# Nanobody variants against the putative ribosomal protein YlxQ

The target is the putative ribosomal protein YlxQ from Clostridia: MNDVYNLLGLAYRAGKVAWGYQAVMAALKRRKVFLLLMAGDSSPRLKRKLLTTCREYAIEGIVYGDKVTMGAALGKPPCAVVGVTDANLARLIRQHVREVGA

The starting binder is a nanobody, numbered sequentially along its chain: QVQLQESGGGLVQPGGSLRLSCAASGFTFSDSLMSWVRQAPGEGREWVSDIFPDPSTKFYADSVKGRFTIARDNVKNTLYLLMDSLKSDDTAVYYCARWHLEPLRNAFILTIHWGQGTQVTVSS

Backbone model:
Amino acid sequence: MNDVYNLLGLAYRAGKVAWGYQAVMAALKRRKVFLLLMAGDSSPRLKRKLLTTCREYAIEGIVYGDKVTMGAALGKPPCAVVGVTDANLARLIRQHVREVGA
Amino acid sequence: QVQLQESGGGLVQPGGSLRLSCAASGFTFSDSLMSWVRQAPGEGREWVSDIFPDPSTKFYADSVKGRFTIARDNVKNTLYLLMDSLKSDDTAVYYCARWHLEPLRNAFILTIHWGQGTQVTVSS
Repeated sequence: MNDVYNLLGLAYRAGKVAWGYQAVMAALKRRKVFLLLMAGDSSPRLKRKLLTTCREYAIEGIVYGDKVTMGAALGKPPCAVVGVTDANLARLIRQHVREVGA
Repeated sequence: QVQLQESGGGLVQPGGSLRLSCAASGFTFSDSLMSWVRQAPGEGREWVSDIFPDPSTKFYADSVKGRFTIARDNVKNTLYLLMDSLKSDDTAVYYCARWHLEPLRNAFILTIHWGQGTQVTVSS
């Protein structure tokens, strides 16, 4: 079982995930995003733009998984990007990505 | 262990200048994207400037263009911010930041390592 997507699903049900590009950008402008999670099969142009956005807002980012699986973790259609809006859940998600990728 | 130690902050009058330094250790400095980020009292962190491993590749926030210069010395592992024509709006804690794109199995993590910060105060 993939703990990263289980945690993301928990965070979403707790109301701590902005899903999709427009919701993520809105949450970024309100300074509510602590982590961007980007699907690995997103276009190179979108990934570059989102990594630049991470620098602009001084937040960490992760490229992980794929759009279909990320959407499924939230009960949603394929999704290229989500923003985690809780600092503790962002830390836990990042930690689990590091553990899985080791 | 990544270590970033800023210095050179202080109290200056409007129109004055300061040179911030950030001594870096515990990573390959010459391969790292480095930034200055500032935080004014009661506000979020604001990106100021980036410098890439190629030191000629630099970017600045609109609020500091023409007044601030970012530089790096890859031999001494030191990041600099030369601040001229300082204004009261520049008052903030200035942080040195290292960006690391860590490749993992089936993932990449973009991580920020922060220094402790140095206070810059521009008197009104």

Nothing here is measured, as all structures and effects on binding are computed predictions.

## CDR3 along the target's strand and C-terminal helix

The first mutation is L110N. Binder Leu110 packs against target Leu51 and Gly61 and forms a backbone hydrogen bond with the glycine. The modelled interaction gets weaker. Asn110 keeps its Gly61 contacts but loses Leu51, suggesting that a polar amide is a poor partner for this nonpolar patch. The parent sequence, meaning the best design so far, changes only when a variant improves on it.

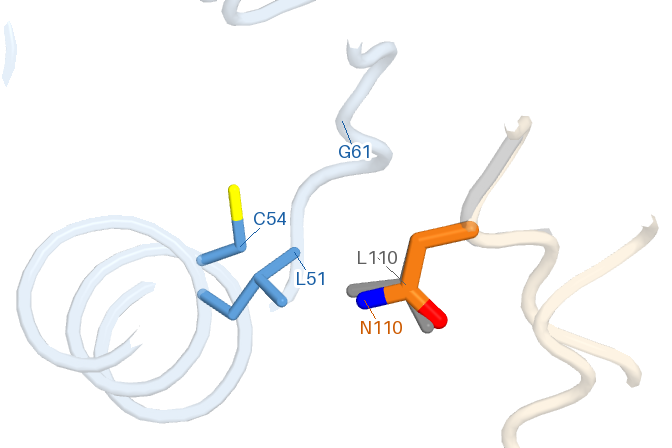
L110N beside target Leu51, Cys54 and Gly61, with the old side chain gray, the new one orange and target residues blue. Only one of the repeated predictions is pictured each time, with dashes for its possible hydrogen bonds; only those that persist from model to model count as bonds in the text.

The next variant combines L104T and F108L. Binder Leu104 touches target Val97, Arg98 and Gly101, while Phe108 lies against target Val63 and pairs with its backbone. Predicted binding is essentially unchanged. Thr104 retains only Gly101, but Leu108 preserves the Val63 contacts, which apparently need no aromatic ring.

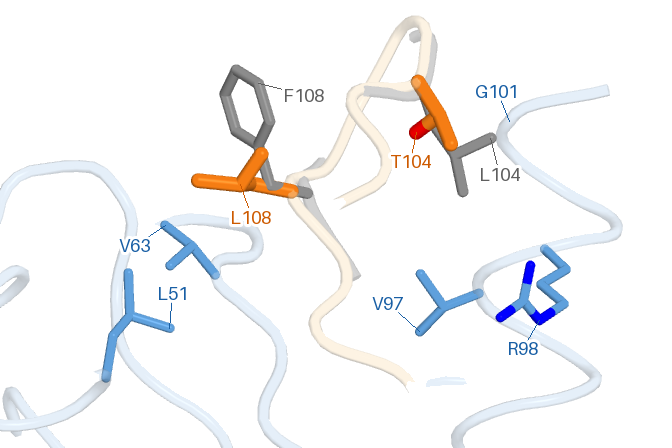
L104T and F108L with target Val63, Val97, Arg98 and Gly101.

T111Y and I112A alter neighboring positions. Binder Thr111 only grazes target Glu60 and Arg98, whereas Ile112 covers target Ala58, Ile59 and Glu60, with a backbone hydrogen bond to Glu60. The pair is predicted to diminish binding, and no reliable complex emerges. Lost packing at 112 or added bulk at 111 could be responsible.

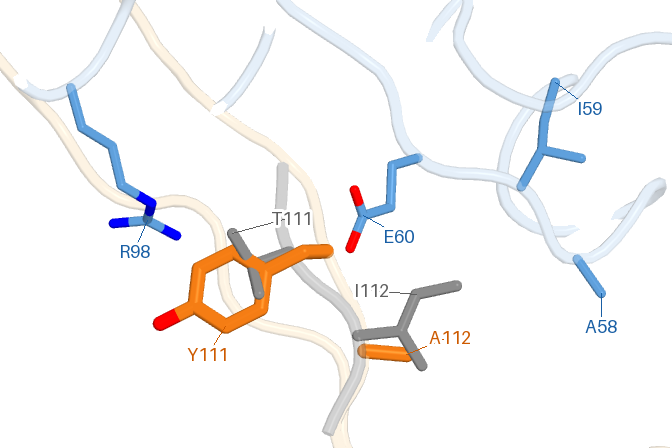
T111Y and I112A with target Ala58, Ile59, Glu60 and Arg98.

## Around target Arg55 and Arg98

D50E and W99Y change binder Asp50, which forms a salt bridge with target Arg55, and Trp99, which rests on target Cys54, Arg55 and Ala58. The modelled interaction holds steady. Glu50 keeps the bridge, while Tyr99 packs against Arg55 and hydrogen-bonds to its backbone. Conserving an acid and an aromatic ring probably explains the tolerance.

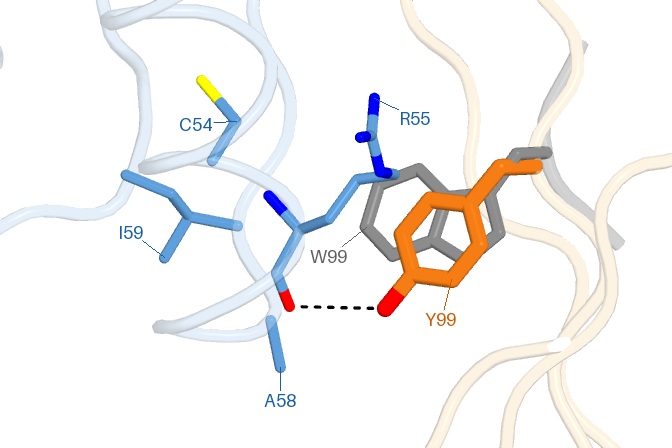
W99Y with target Cys54, Arg55, Ala58 and Ile59.

W99E replaces the same tryptophan, this time alongside T111K at the fringe of target Glu60 and Arg98. The modelled interaction becomes much weaker, and the binder's placement is uncertain. Putting a charge where a ring covered the helix is plausibly costly, though the lysine may also contribute.

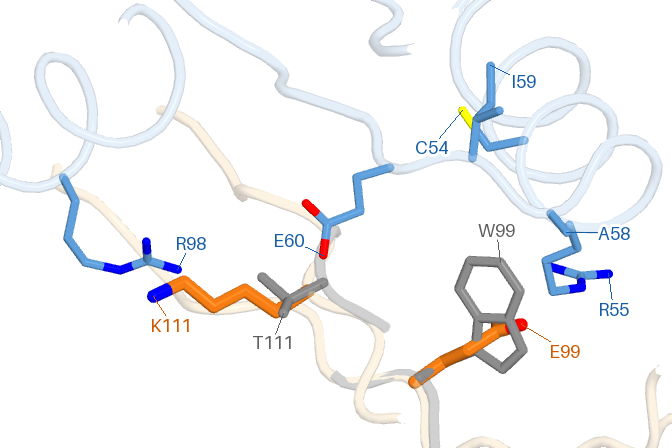
W99E and T111K laid onto the parent's pose, near target Cys54, Arg55, Ala58, Glu60 and Arg98.

L104D puts an acid in place of the binder leucine touching target Val97, Arg98 and Gly101. It is predicted to diminish binding sharply, leaving no dependable pose. Despite the nearby arginine, stripping water from a carboxylate may cost more than this site repays, a penalty that neutral threonine would largely escape.

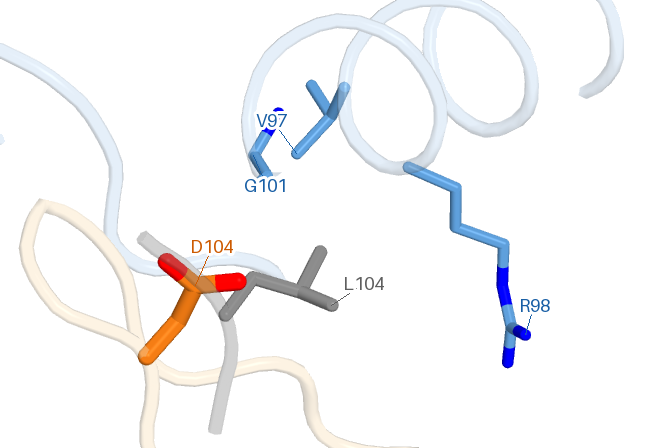
L104D with target Val97, Arg98 and Gly101.

D50T and T111H replace the binder's salt-bridge partner for target Arg55 and the threonine bordering target Glu60 and Arg98. A far weaker modelled interaction results, with no well-defined binding mode. Threonine cannot supply the charge that glutamate preserved, a likely cause, although the histidine's effect cannot be separated.

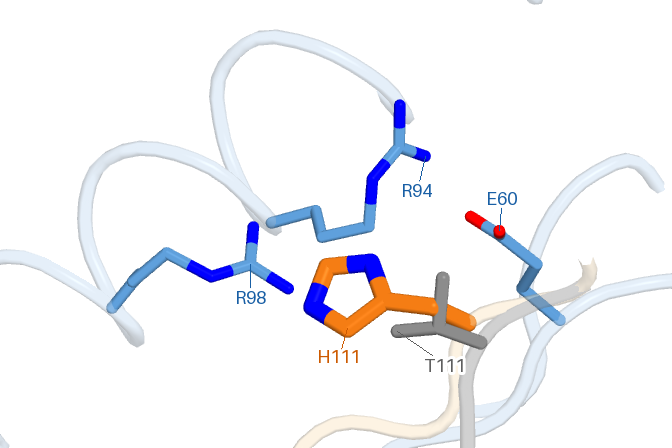
T111H laid onto the parent's pose, near target Glu60, Arg94 and Arg98.

## The target's C-terminus and the helix bearing Arg55

R105P changes a binder arginine that touches target Gly101 and shares a backbone hydrogen bond with it. Predicted binding stays about level. Pro105 still touches Gly101 but loses the bond, so either that bond matters little or a stiffer loop compensates.

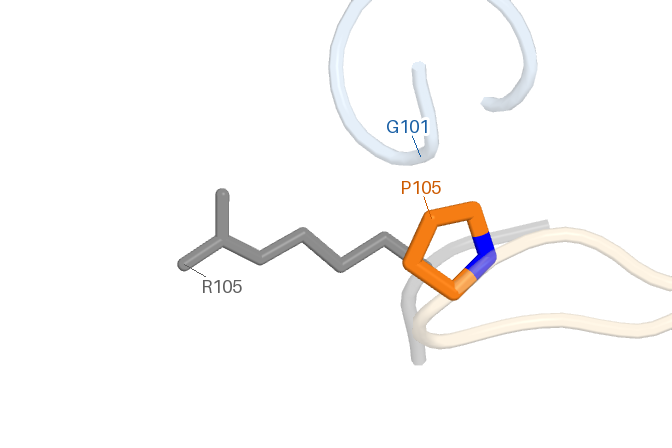
R105P with target Gly101.

W99Y now appears alone, replacing the binder ring over target Cys54, Arg55 and Ala58. The modelled interaction is about as strong as before. Tyr99 packs only against Arg55, but binder Asp50, Leu101 and Phe108 gain packing with target Arg55, Lys47 and Ser42, respectively. These adjustments may offset the smaller ring.

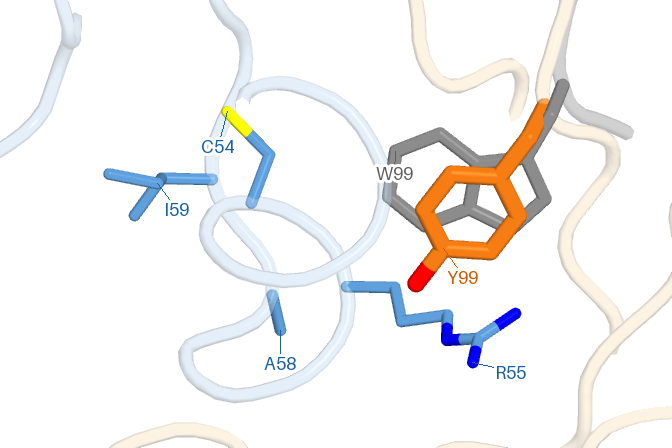
W99Y beside target Cys54, Arg55, Ala58 and Ile59.

E102D shortens the binder acid that bridges to target Arg98, and L110N again replaces the leucine on target Leu51 and Gly61. Together they are predicted to diminish binding greatly, and the complex cannot be placed with confidence. Since L110N alone costs less, the shorter acid probably adds harm, perhaps by reaching Arg98 poorly.

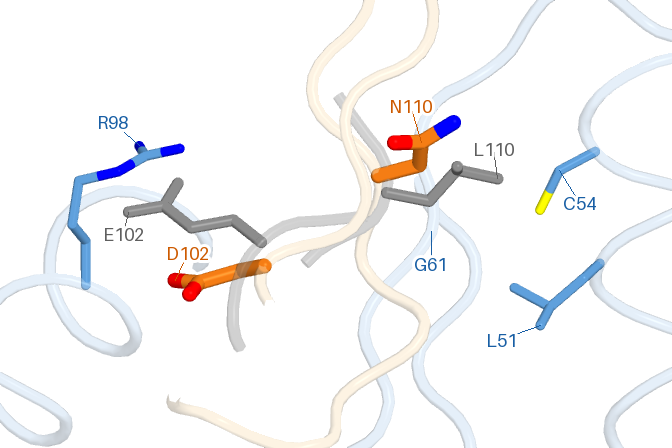
E102D and L110N laid onto the parent's pose, near target Leu51, Cys54, Gly61 and Arg98.

W99M offers target Cys54, Arg55 and Ala58 a flexible chain in place of tryptophan. The modelled interaction weakens, and the new contacts are uncertain. Given that tyrosine is tolerated, the site seems to favor a flat ring over hydrophobicity alone.

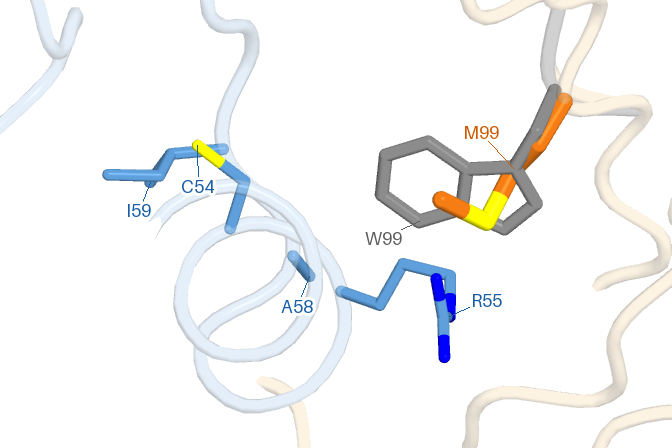
W99M laid onto the parent's pose, near target Cys54, Arg55, Ala58 and Ile59.

## The strand around target Val63

A107M enlarges the binder alanine that sits against target Tyr64. This mutation is predicted to diminish binding severely. No trustworthy pose remains to show why, but methionine may simply need more room than is available.

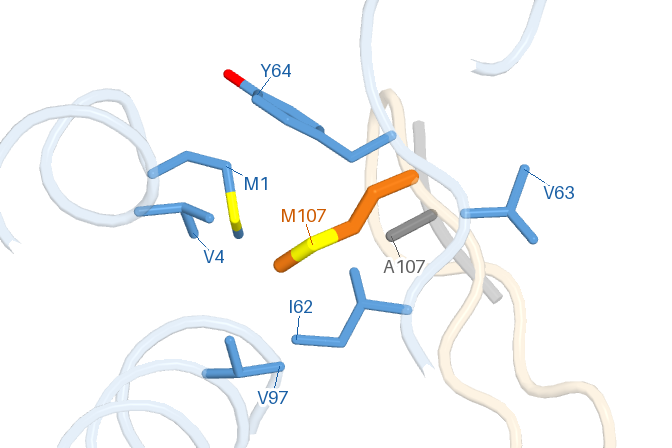
A107M with target Met1, Val4, Ile62, Val63, Tyr64 and Val97.

R105P returns together with F108I. Binder Arg105 and Phe108 contact target Gly101 and Val63, respectively, through packing and backbone hydrogen bonds. The modelled interaction gets stronger, and this variant becomes the parent sequence. Pro105 trades Gly101 for target Ala102, Ile108 keeps the Val63 contacts, and binder Leu110 gains target Cys54. Because R105P alone is neutral, Ile108 probably contributes, though perhaps only in concert with the proline.

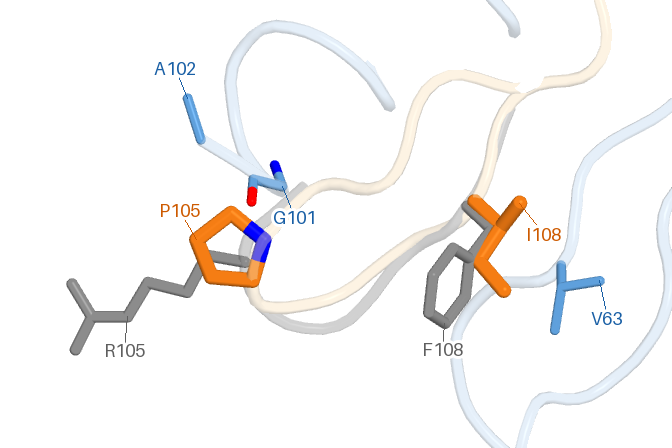
R105P and F108I with target Val63, Gly101 and Ala102.

I108W and I109Q change binder Ile108, on target Val63, and Ile109, which nestles among target Ile62, Arg94, Val97 and Arg98. The modelled interaction is much weaker, with no settled arrangement of the chains. Glutamine may be too polar for the space between strand and helix, or tryptophan too bulky beside it.

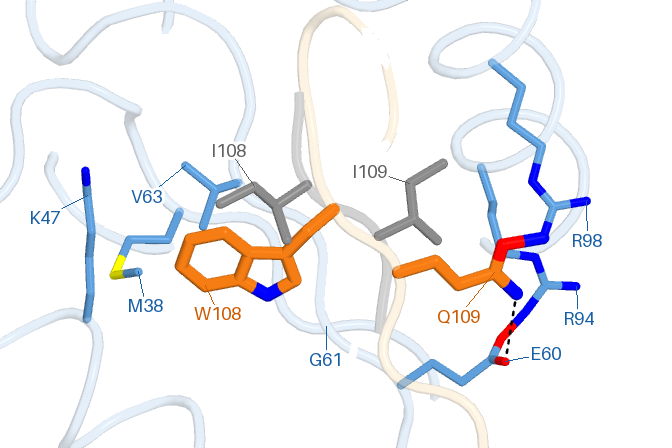
I108W and I109Q with target Gly61, Val63, Arg94 and Arg98 among the residues drawn.

## Target Leu51 and its surroundings

In the E102H and L110F variant, the mutated binder residues are Glu102, bridged to target Arg98, and Leu110, now against target Cys54 and Gly61. The combination is predicted to diminish binding. Phe110 keeps Gly61 and reaches target Leu50 and Leu51, but His102 only brushes Arg98, and binder Leu104 loses that arginine too. The missing salt bridge is a plausible cause, though neither mutation is tested alone.

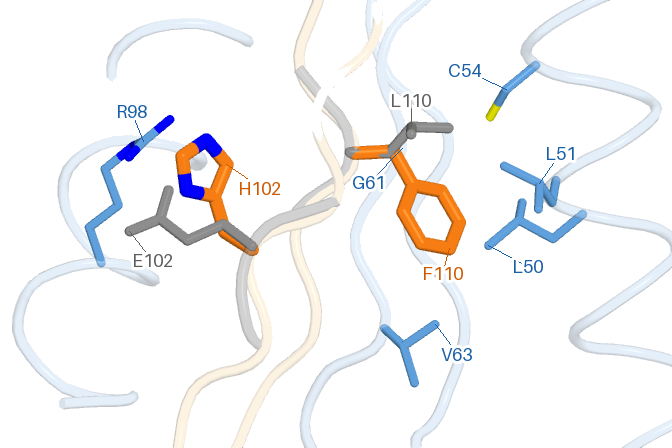
E102H and L110F with target Leu50, Leu51, Cys54, Gly61 and Arg98.

D50P and I112N replace the binder acid paired with target Arg55 and the isoleucine spanning target Ala58 to Glu60. Predicted binding falls steeply, and the geometry becomes unreliable. Lost charge, a proline-distorted backbone or reduced nonpolar packing could each play a part.

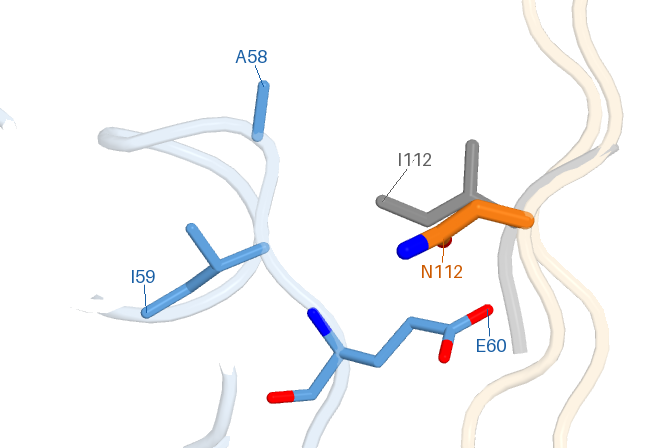
I112N laid onto the parent's pose, near target Ala58, Ile59 and Glu60.

L101E places a charge where binder Leu101 leans on target Leu51. The modelled interaction grows weaker. Glu101 scarcely meets Leu51, probably because a carboxylate prefers water to a hydrocarbon surface. Added packing of binder Leu104 on target Val97, and of Pro105 on target Gly101, apparently fails to compensate.

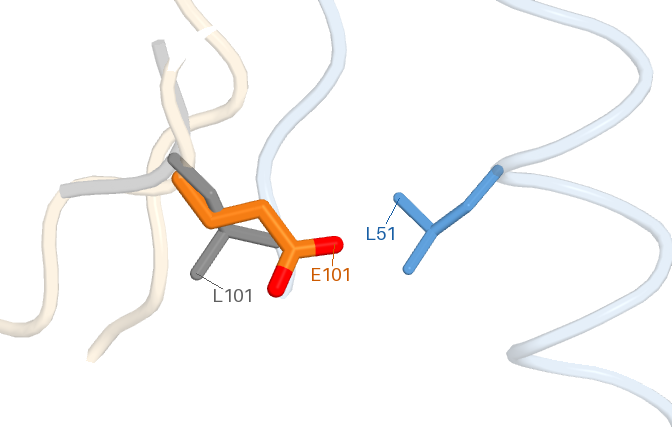
L101E with target Leu51.

L110I moves the branch point of the binder side chain lying on target Cys54 and Gly61. It is predicted to boost binding and joins the parent sequence. Ile110 keeps its Gly61 contacts and exchanges Cys54 for target Leu50 and Leu51. Elsewhere, binder Arg45 loses a backbone hydrogen bond to target Arg31, and Ile109 loses target Ile62. A better fit against the leucines may outweigh those losses.

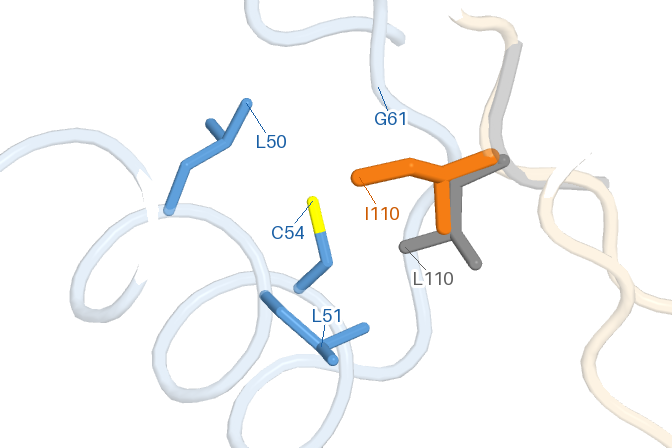
L110I with target Leu50, Leu51, Cys54 and Gly61.

## The tip of CDR3

P103I and I108F change binder Pro103, which has no persistent target contact, and Ile108, which packs and pairs with target Val63. The modelled interaction strengthens, and both mutations are kept. Ile103 also makes no lasting contact, and Phe108 holds Val63 as before. Binder Asn106 gains packing and a backbone hydrogen bond with target Gly101, and Ile109 regains target Ile62, while Pro105 leaves Gly101 and Ala107 leaves target Tyr64. The loop may be settling differently, but neither mutation can take sole credit.

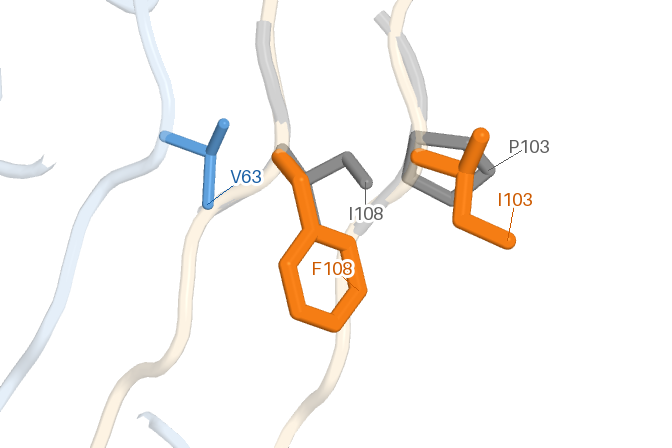
P103I and I108F with target Val63.

## What YlxQ asks of a binder

The best design carries P103I, R105P and L110I, with Phe108 restored. Its interface is confidently modelled, and its predicted binding is far stronger than that of the start.

Its sequence is: QVQLQESGGGLVQPGGSLRLSCAASGFTFSDSLMSWVRQAPGEGREWVSDIFPDPSTKFYADSVKGRFTIARDNVKNTLYLLMDSLKSDDTAVYYCARWHLEILPNAFIITIHWGQGTQVTVSS

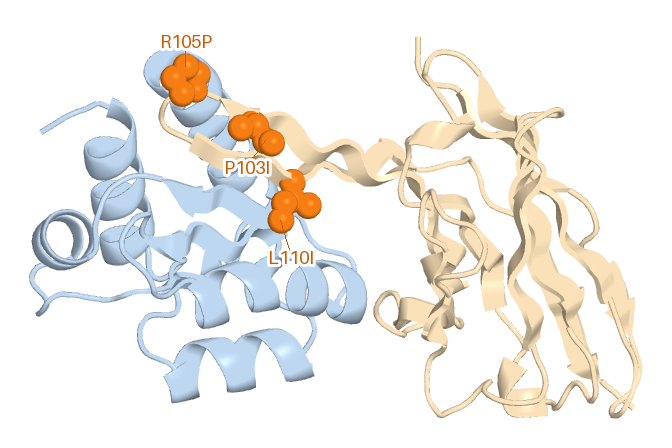
The whole final complex, with the target pale blue, the binder pale orange and side chains that differ from the start as orange spheres.

The predictions favor a CDR3 whose backbone pairs with target Val63 and Gly61 through binder positions 108 and 110. Position 108 accepts phenylalanine, leucine or isoleucine in the combinations tried, and 110 does best with isoleucine against target Leu50 and Leu51. Nonpolar binder residues Leu101, Leu104, Ile109 and Ile112 surround this pairing, although the evidence for the last two comes only from double mutations.

The target's arginines appear to want acidic partners, with aspartate or glutamate at binder position 50 for Arg55 and glutamate at 102 for Arg98, again judging from paired mutations. Tryptophan or tyrosine at binder position 99 covers the Arg55 helix.

The predictions argue against acids at binder positions 101 and 104, asparagine at 110, methionine in place of the small Ala107, and loss of the ring at 99.